# Design review: an antibody Fv against a CopY family transcriptional regulator

The most distinctive residue on this site is an arginine on a β-strand, with a second arginine two positions further on. Together they form a positively charged patch beside a helix rich in threonine. The target is a CopY family transcriptional regulator from an unclassified Chloroflexota bacterium, and the sequence shown may be only one of its domains. The binder is an antibody Fv, a heavy and a light variable domain. All structures and outcomes here are computed, not measured, and they may be mistaken.

Target sequence: MAEPSIRRLRRLGPDEKFLGPLESAVMDRLWKRGQATVREIVDDLGKTRSLAYTTVMTIMTRLHTKGLLQRDRDGKTYVYRPAFTQAQHRERLSRELVRGLVSEFGDVALAHFAAELEGVDAGHRAALRRIAANEGGRAAR

Starting Fv, heavy then light: VH: QVQLKESGPGLVAPSQSLSITCTVSGFSLTSYGVNWIRQPPGKGLEWLGMIGGDEYIGYNSALKSRLSITKDNSKSQVFLKMNSLQTDDTARYYCARTGDPDSDNFGFDYWGQGTLVTVSA VL: DIQMTQTTSSLSASLGDRVTISCRASHDIDNFLNWYQQKPDGTLKLLIYYANKLQSGVPSRFSGSGSGTDYSLTISNLEQEDVATYFCQQFLLEPLTFGGGTKLEIK

Folding the sequences together gives this model.
């Protein structure tokens, strides 16, 4: 009955693409701006949060190391920009979550996914079940 | 080599203003931030505020009405001004560098030796 | 403001000992914490940044640990040069705040 929690999905994946609350806040500002310096992000977040300048600098550096931000030094300071659009990030996250479920649960995850596909006609559901079964027994006989 | 050195008045009368200069060498004030910290005799450390390489300025809210932090990038100097001094403002005043995004280290990695300011009639 | 508490204000230990200095934050600070050493002459140095990362040039006998609200600095194989006062400092929120300090002496 209970939905899998976000915490369990983070435990399932070796690829930690899931953003913490502070990282999400920074990325949301950068997606809206297109690009920003640390100061600009601190000023933006200061409207709703009291994050220290060095914390925002830490987060933006970590996001750059993770490949979510690109940066260029404009002579004096770095200007950061998202490496992916918000839509591209959501697609990447969705792919990682699905991969994590399949890795943890294997054929059981595929069977439950097929069972939850409401509105898909019986032909498509049967095809998905055959794909799930073939992974257990290798290619057709 | 990275160095910071504070220069201040030593003795100041109550109700007067304090001005301290932090002179830096070995790095650019356009790339690194500088923080001000004080320590009353026999007591702990209190962060006063900072000025960033990108001209961000932050103050300790408890002291903000009395503080001004400015810098002159070409002279490699950061200035602290504090108004309306009282005897409990007696402390050793330090400047310290905040790390560069080119490293993942954002602690205060280099400190000045500190300068003692005594507020006494 | 985030309060940082070091309940042990003074600690005596012998050369070669392992000592642990505790620091507690009033709020979860998510590892946004540094450790500083202040020598008796007043000079300050960064030891540990971001809770557990060793500053360049600091001996490996220093280490940091903890998470959430509870953090520790550990000194293995205590040496005479480690006589100092140790401060934790949070940098999650402004104002940045320090613990009250723990003075370490050799008996």
């Amino acid at each position: 009955m209970a939905e899998p929690s976000i915490r369990r999905l983070r435990r399932l994946g070796p690829d930690e693409k899931f953003l913490g609350p502070l990282e999400s806040a920074v990325m949301d500002r950068l997606w809206k701006r297109g690009q920003a310096t640390v100061r600009e992000i601190v000023d933006d977040l200061g409207k709703t949060r009291s994050l220290a300048y060095t914390t925002v600098m830490t987060i933006m550096t970590r996001l750059h190391t993770k490949g979510l931000l690109q940066r260029d030094r404009d002579g004096k300071t770095y200007v950061y920009r998202p490496a992916f659009t918000q839509a591209q990030h959501r697609e990447r996250l969705s792919r990682e979550l699905v991969r994590g479920l399949v890795s943890e649960f294997g054929d059981v995850a595929l069977a439950h996914f097929a069972a939850e596909l409401e509105g898909v006609d019986a032909g498509h559901r049967a095809a998905l079940r055959r794909i799930a079964a073939n992974e257990g027994g290798r290619a057709a006989r | 080599q990275v160095q910071l050195k504070e220069s201040g008045p030593g003795l100041v009368a109550p109700s007067q203003s304090l001005s301290i200069t932090c002179t830096v060498s070995g790095f650019s004030l356009t790339s690194y931030g500088v923080n001000w910290i004080r320590q009353p005799p026999g007591k702990g450390l209190e962060w006063l505020g900072m000025i960033g390489g990108d001209e961000y300025i932050g103050y300790n809210s408890a002291l903000k009405s009395r503080l001004s932090i400015t810098k002159d990038n070409s002279k490699s100097q950061v200035f602290l001004k504090m108004n309306s001094l009282q005897t409990d403002d007696t402390a050793r005043y330090y400047c310290a560098r905040t790390g560069d995004p080119d490293s993942d280290n954002f602690g205060f990695d280099y400190w000045g030796q500190g300068t003692l300011v005594t507020v006494s009639a | 403001d985030i309060q940082m508490t070091q309940t042990t204000s003074s600690l005596s230990a012998s050369l070669g000992d392992r000592v642990t200095i505790s620091c507690r934050a009033s709020h979860d600070i998510d590892n946004f914490l540094n450790w500083y050493q202040q020598k008796p002459d007043g000079t300050l140095k960064l030891l540990i940044y971001y809770a557990n990362k060793l500053q360049s040039g600091v001996p490996s006998r220093f280490s940091g640990s903890g998470s959430g609200t509870d953090y520790s600095l550990t000194i293995s194989n205590l040496e005479q040069e480690d006589v100092a006062t140790y401060f934790c400092q949070q940098f999650l929120l402004e104002p940045l705040t320090f613990g009250g300090g723990t003075k370490l002496e050799i008996k």

Residues are numbered sequentially along each chain, not by an antibody scheme. The two arginines are the target's Arg71 and Arg73, and in the starting model heavy Asp102 forms salt bridges with both. Heavy Asp54 bonds to Arg39 and Tyr53, while heavy Phe106 lies against Thr54, Met57, Thr58 and Thr61. On the light chain, Phe32 and Phe91 cover Thr55, and Leu92 and Glu94 pair through their backbones with Ala52 and Ser50. The starting Fv is the first current lead.

1. Candidate 1 carries heavy Asp54Lys/heavy Asp102Leu and is predicted to impair binding severely, so the starting Fv stays the current lead. Asp54, in CDR-H2, had bonded to Arg39 and Tyr53; Asp102, in CDR-H3, had bonded to Arg71, Arg73 and Tyr78. Neither new side chain can be placed reliably in the model. Lysine's positive charge near Arg39 is a likely contributor, but the two replacements cannot be separated.

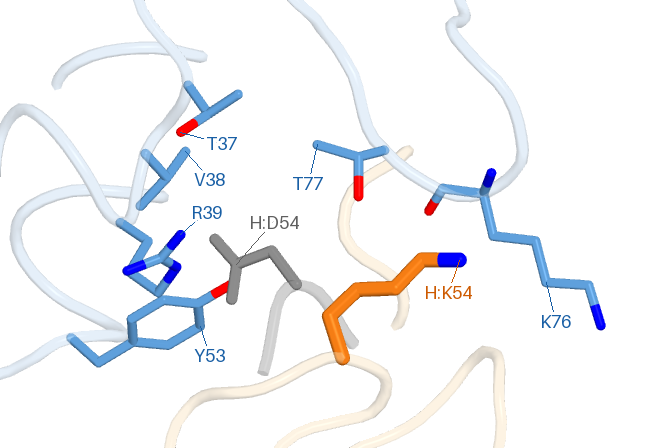
Heavy Asp54Lys near the target's Arg39, Tyr53 and Lys76, with the old side chain gray, the new one orange and target residues blue. Each close-up shows one of several predicted models, with close polar atoms joined by dashes; a bond that most other predictions lack is treated as absent in the text.

2. Heavy Met50Gln, a single replacement in CDR-H2, is predicted to weaken binding, and the current lead is unchanged. Met50 packed against the target's Tyr53; Gln50 only grazes Tyr53 and Thr54. Heavy Asp54, heavy Pro101 and light Tyr50 each lose a hydrogen bond, to Arg39, Arg71 and Arg62 respectively, while light Leu92 gains a backbone one to Thr55. Polar glutamine is probably a poorer packing partner for the tyrosine ring than methionine.

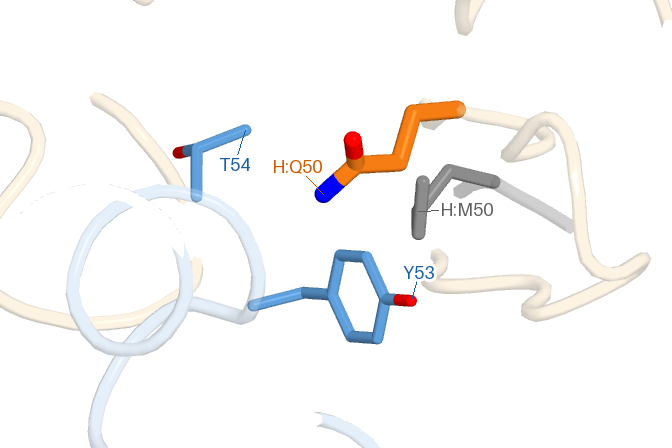
Heavy Met50Gln beside the target's Tyr53 and Thr54.

3. Light Leu92Val, in CDR-L3, is predicted to impair binding, so the lead is retained. The backbone pairing with the target's Ala52 survives. The recorded losses lie on the heavy chain, where Asp54 gives up its bond to the Arg39 backbone and Tyr56 no longer packs on Arg39. These contacts do not show how a smaller side chain at light 92 would cause the drop.

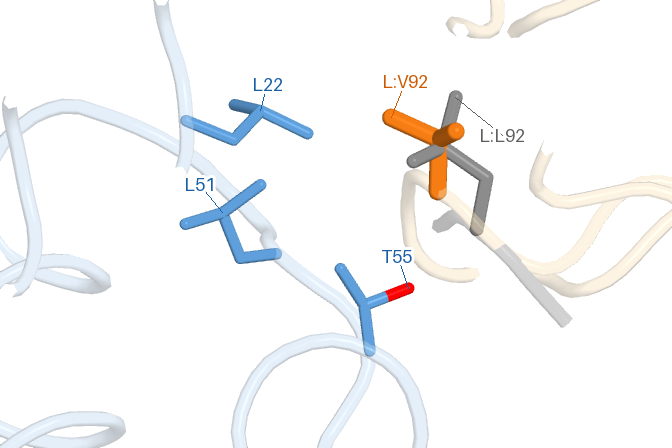
Light Leu92Val near the target's Leu22, Leu51 and Thr55.

4. With heavy Asp104Gln, in CDR-H3, binding is predicted to stay about the same, and the replacement is not carried forward. Asp104 had no steady partner, whereas Gln104 packs on the target's Thr61 and hydrogen-bonds to Thr65. Heavy Pro101 loses its backbone bond to Arg71, which may offset the gain.

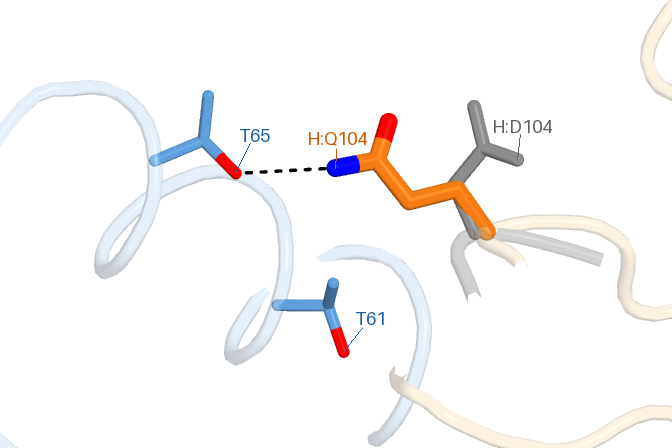
Heavy Asp104Gln beside the target's Thr61 and Thr65.

5. Candidate 5 combines heavy Gly52His/heavy Phe106Leu and is predicted to destabilize the complex; the lead does not change. His52, in CDR-H2, packs on the target's Tyr53 and Met57, which Gly52 could not do. Leu106, in CDR-H3, keeps Thr54, Met57 and Thr58 but loses Thr61. Nearby, Met50 comes off Tyr53, and Asp54 and Tyr56 lose contacts with Arg39. The bulk of histidine may disturb these CDR-H2 neighbors, though the pair was tested only together.

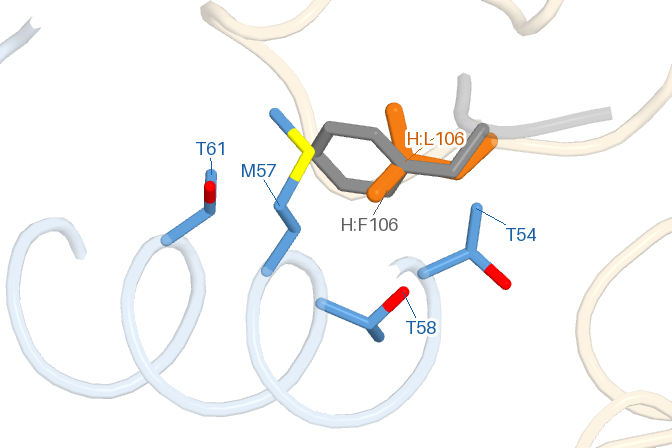
Heavy Phe106Leu among the target's Thr54, Met57, Thr58 and Thr61.

6. Four replacements enter together, heavy Met50Gln/heavy Asp100Gly/heavy Asp104Gln/light Asp30Glu, and are predicted to improve binding. Candidate 6 becomes the current lead. Light Glu30, in CDR-L1, forms a salt bridge with the target's Arg49 that Asp30 did not, perhaps because its side chain is longer. Gln104 bonds to Thr65, while Gln50 and Gly100 make only slight contact. Heavy Glu55 gains a salt bridge with Lys76 and Pro101 a backbone bond to Thr61, while Asp54 lets go of Arg39. The gain belongs to the set, not to any one member.

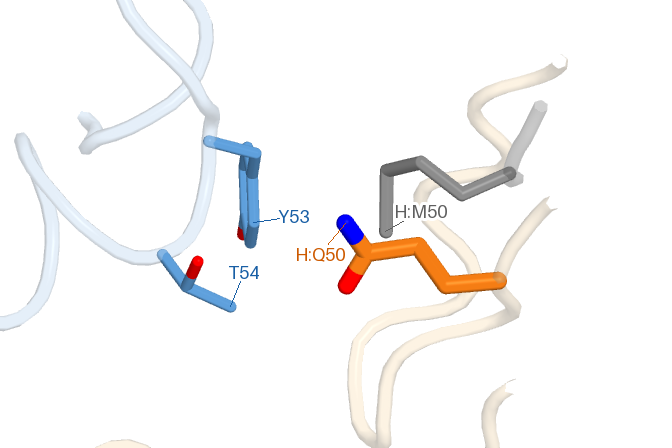
Heavy Met50Gln beside the target's Tyr53 and Thr54.

7. Light Leu92Phe is predicted to leave binding essentially unchanged, and candidate 6 remains the lead. Phenylalanine keeps both the packing on the target's Leu51 and the backbone pairing with Ala52. Heavy Phe106 and light Phe91 also come to rest on Thr54. The similar contacts are consistent with the similar outcome.

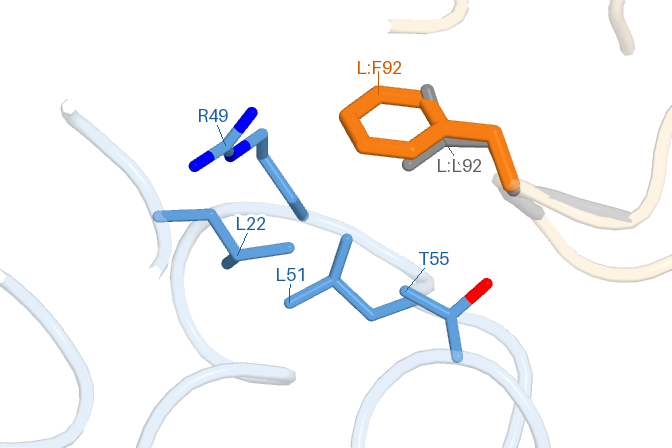
Light Leu92Phe near the target's Leu22, Arg49, Leu51 and Thr55.

8. Heavy Gly100Leu/heavy Ser103Tyr, both in CDR-H3, is predicted to weaken binding drastically; the lead stands. Neither larger side chain finds a steady place on the target. Pro101, which lies between them, loses its backbone bonds to Thr61 and Arg71 and its packing on Tyr78. Added bulk probably crowds this loop away from the surface, although the two replacements are not separated.

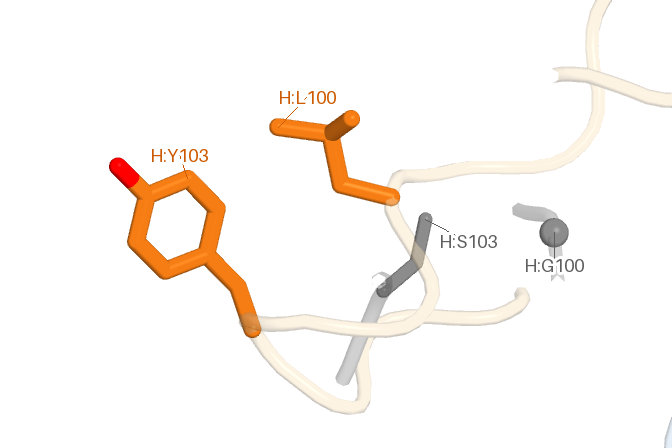
Heavy Gly100Leu and Ser103Tyr, with the old binder laid onto the new pose; no target residue is close enough to be drawn.

9. Candidate 9 joins heavy Asp54Ser/heavy Gly100Ser/light Phe32Leu/light Leu93Phe and is predicted to impair binding, leaving the lead in place. Ser54 keeps the hydrogen bond to the target's Tyr53 but not the packing. Leu32 touches Leu22, Thr55 and Thr58 only lightly, Ser100 has no steady contact, and Phe93 still packs on Ser50 and Leu51. The salt bridges from heavy Glu55 to Lys76 and light Glu30 to Arg49 both disappear, a plausible part of the cost. No single replacement can be blamed.

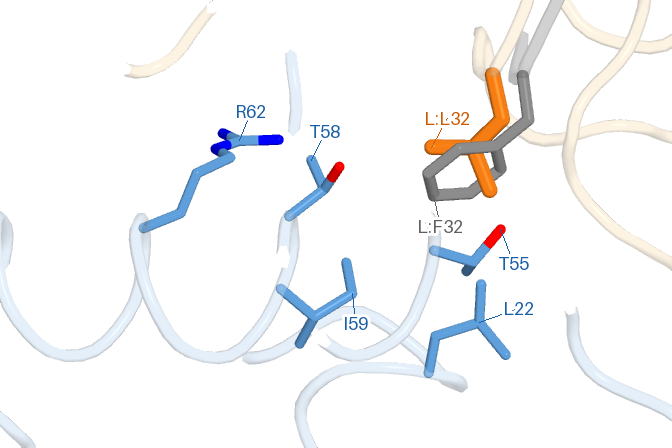
Light Phe32Leu near the target's Leu22, Thr55, Thr58, Ile59 and Arg62.

10. Heavy Phe106Tyr/light Glu94Pro is predicted to destabilize the complex badly, and the lead is kept. Phe106 had packed on the target's Met57 and Thr58, and Glu94 had paired with Ser50 through its backbone. The model gives neither new residue a trustworthy position. Proline, with its restricted backbone, may be unable to keep the Ser50 pairing, but the tyrosine's share is unknown.

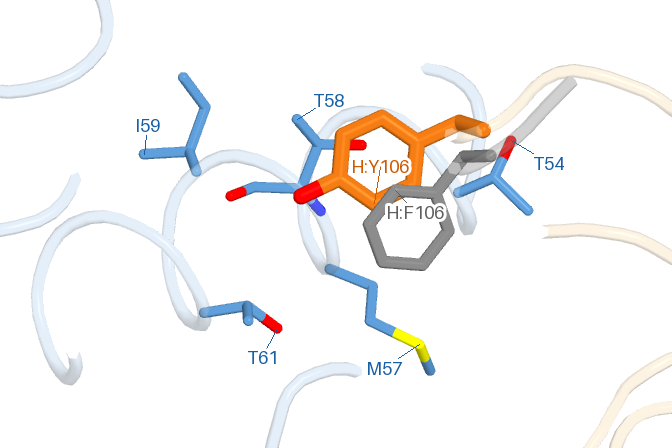
Heavy Phe106Tyr, laid onto the earlier design's pose, near the target's Thr54, Met57, Thr58 and Thr61.

11. For heavy Asp102Ser/heavy Phe106Asn, no clear change in binding is predicted, and the lead is retained. Ser102 gives up the salt bridge with the target's Arg71 and the hydrogen bond to Tyr78. Asn106 hydrogen-bonds to Thr58, and heavy Gln104 now packs on Arg62. Gains and losses may cancel, so this pair does not show that either replacement is neutral alone.

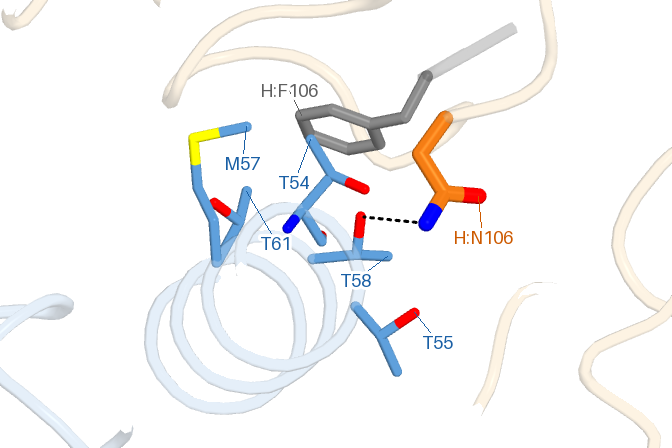
Heavy Phe106Asn among the target's Thr54, Thr55, Met57, Thr58 and Thr61.

12. Heavy Phe106Ala, made alone, is predicted to strengthen binding, and candidate 12 becomes the current lead. Ala106 gives up the packing on the target's Met57 and Thr58. In return, Gln50 bonds to Thr54, Gln104 packs on Arg62 and light Leu93 reaches Arg49, while light Tyr50 loses its bond to Arg62. A small side chain probably leaves the surrounding residues more room to settle.

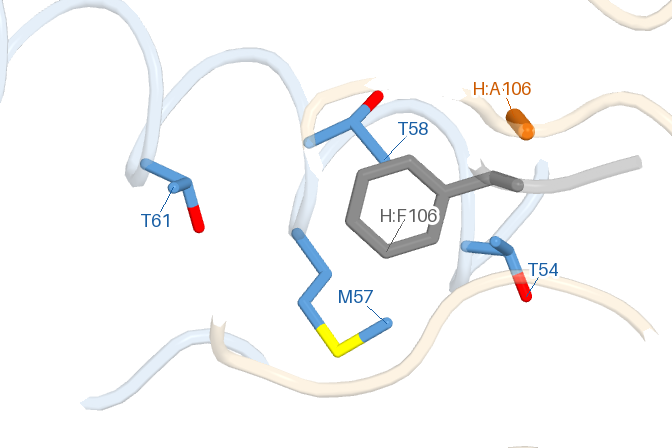
Heavy Phe106Ala among the target's Thr54, Met57, Thr58 and Thr61.

13. Light Glu30Met, also a single replacement, is predicted to impair binding greatly, so candidate 12 stays in front. Glu30 had a salt bridge with the target's Arg49; Met30 merely brushes Pro21. Methionine has no charge to offer the arginine, which probably accounts for much of the loss.

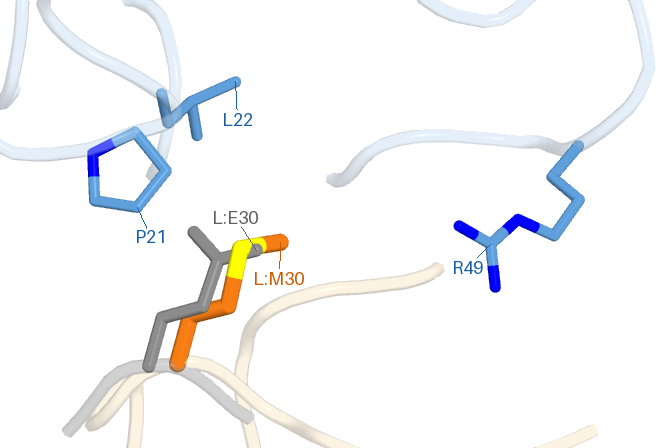
Light Glu30Met near the target's Pro21, Leu22 and Arg49.

14. Candidate 14 brings in heavy Gly100Ala/heavy Asp102Tyr/light Phe32Tyr/light Tyr50Arg and is predicted to weaken binding heavily; the lead holds. Tyr32 keeps its packing on the target's Leu22, Thr55 and Ile59. Ala100 and Tyr102 have no steady contact, and the Asp102 bonds to Arg71 and Tyr78 are gone. Arg50 places like charge close to Arg62, a probable penalty, but the four effects remain entangled.

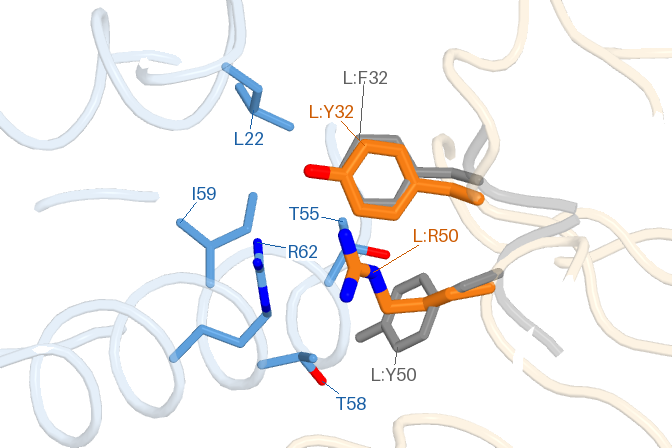
Light Phe32Tyr and Tyr50Arg near the target's Leu22, Thr55, Ile59 and Arg62.

15. Light Phe32Tyr/light Phe91Tyr is predicted to stabilize the complex, and candidate 15 becomes the current lead. Both tyrosines keep the contacts of the phenylalanines they replace: Tyr32 on the target's Leu22, Thr55 and Ile59, Tyr91 on Thr55. On the heavy chain, Asp102 adds a salt bridge with Arg73 and Ser103 a backbone bond to Thr61. Keeping the aromatic rings probably preserves the packing, but the contacts do not explain how the light chain brings about the heavy-chain gains.

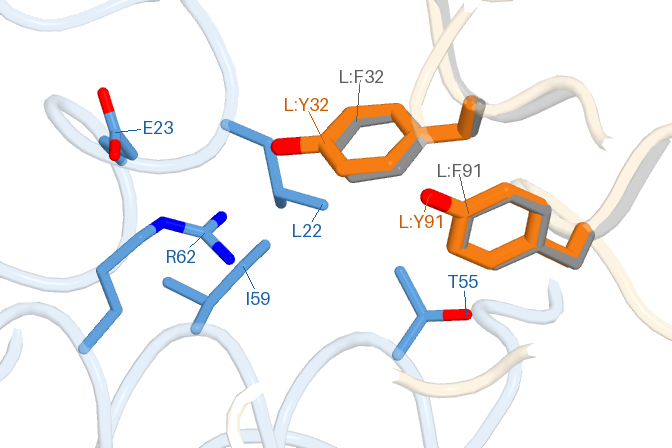
Light Phe32Tyr and Phe91Tyr near the target's Leu22, Glu23, Thr55, Ile59 and Arg62.

16. Heavy Gly99Lys/light Tyr91Ser is predicted to impair binding severely, so candidate 15 is not displaced. Ser91 keeps the backbone bond to the target's Thr55 but loses the packing, as expected without an aromatic ring. Lys99 finds no steady contact, and heavy Asp102 loses its salt bridge with Arg71. The replacements came as a pair, so their shares are unknown.

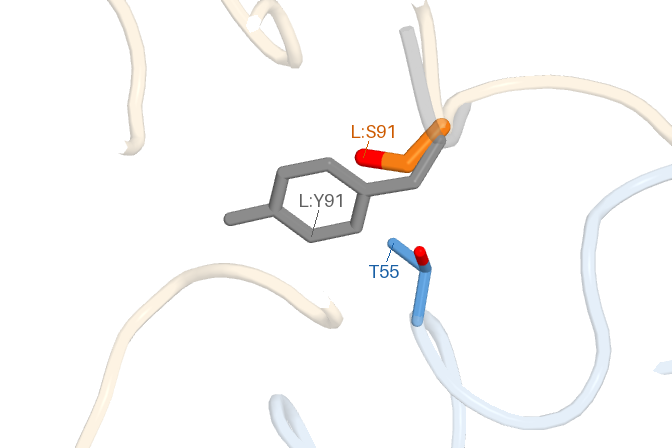
Light Tyr91Ser beside the target's Thr55.

The overall best is candidate 15, predicted to bind far better than the starting Fv. It differs by heavy Met50Gln, Asp100Gly, Asp104Gln and Phe106Ala, and light Asp30Glu, Phe32Tyr and Phe91Tyr.

Best design, heavy then light: VH: QVQLKESGPGLVAPSQSLSITCTVSGFSLTSYGVNWIRQPPGKGLEWLGQIGGDEYIGYNSALKSRLSITKDNSKSQVFLKMNSLQTDDTARYYCARTGGPDSQNAGFDYWGQGTLVTVSA VL: DIQMTQTTSSLSASLGDRVTISCRASHDIENYLNWYQQKPDGTLKLLIYYANKLQSGVPSRFSGSGSGTDYSLTISNLEQEDVATYFCQQYLLEPLTFGGGTKLEIK

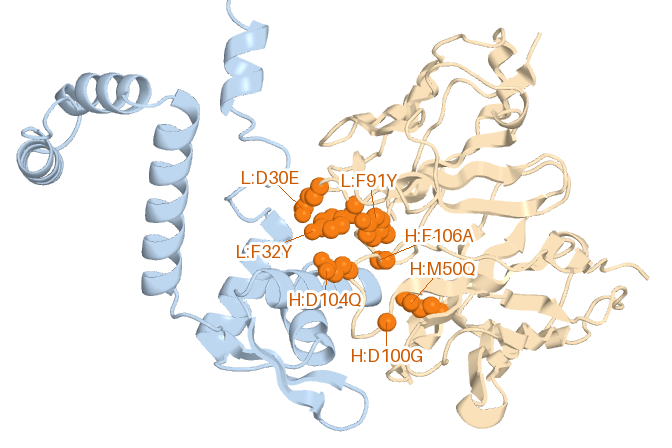
The whole complex, target pale blue and binder pale orange, with the side chains that differ from the starting Fv as orange spheres.

## What this target wants from a binder

The predictions favor negative charge opposite the target's basic residues. The clearest case is light Glu30 against Arg49, since losing it alone is costly. Heavy Asp102, facing Arg71 and Arg73, is best kept, although serine there was tolerated alongside Phe106Asn. Heavy Asp54 also looks worth keeping for Tyr53, though it was only ever changed in company.

At heavy 106, among the threonines, they favor a small side chain: alanine helped by itself, while the sets containing leucine or tyrosine fared worse. Glycine at heavy 100 is the safer choice, as every set that replaced it lost ground. Glutamine at heavy 50 depends on context, being harmful alone in the starting Fv yet part of the best design.

On the light chain, aromatic residues at 32 and 91 suit Thr55 and its neighbors, with tyrosine at both supported only as a pair. Position 92 accepts leucine or phenylalanine better than valine, and Glu94 is best left to pair with Ser50. What the predictions advise against is added positive charge near the arginines and bulk in the middle of CDR-H3.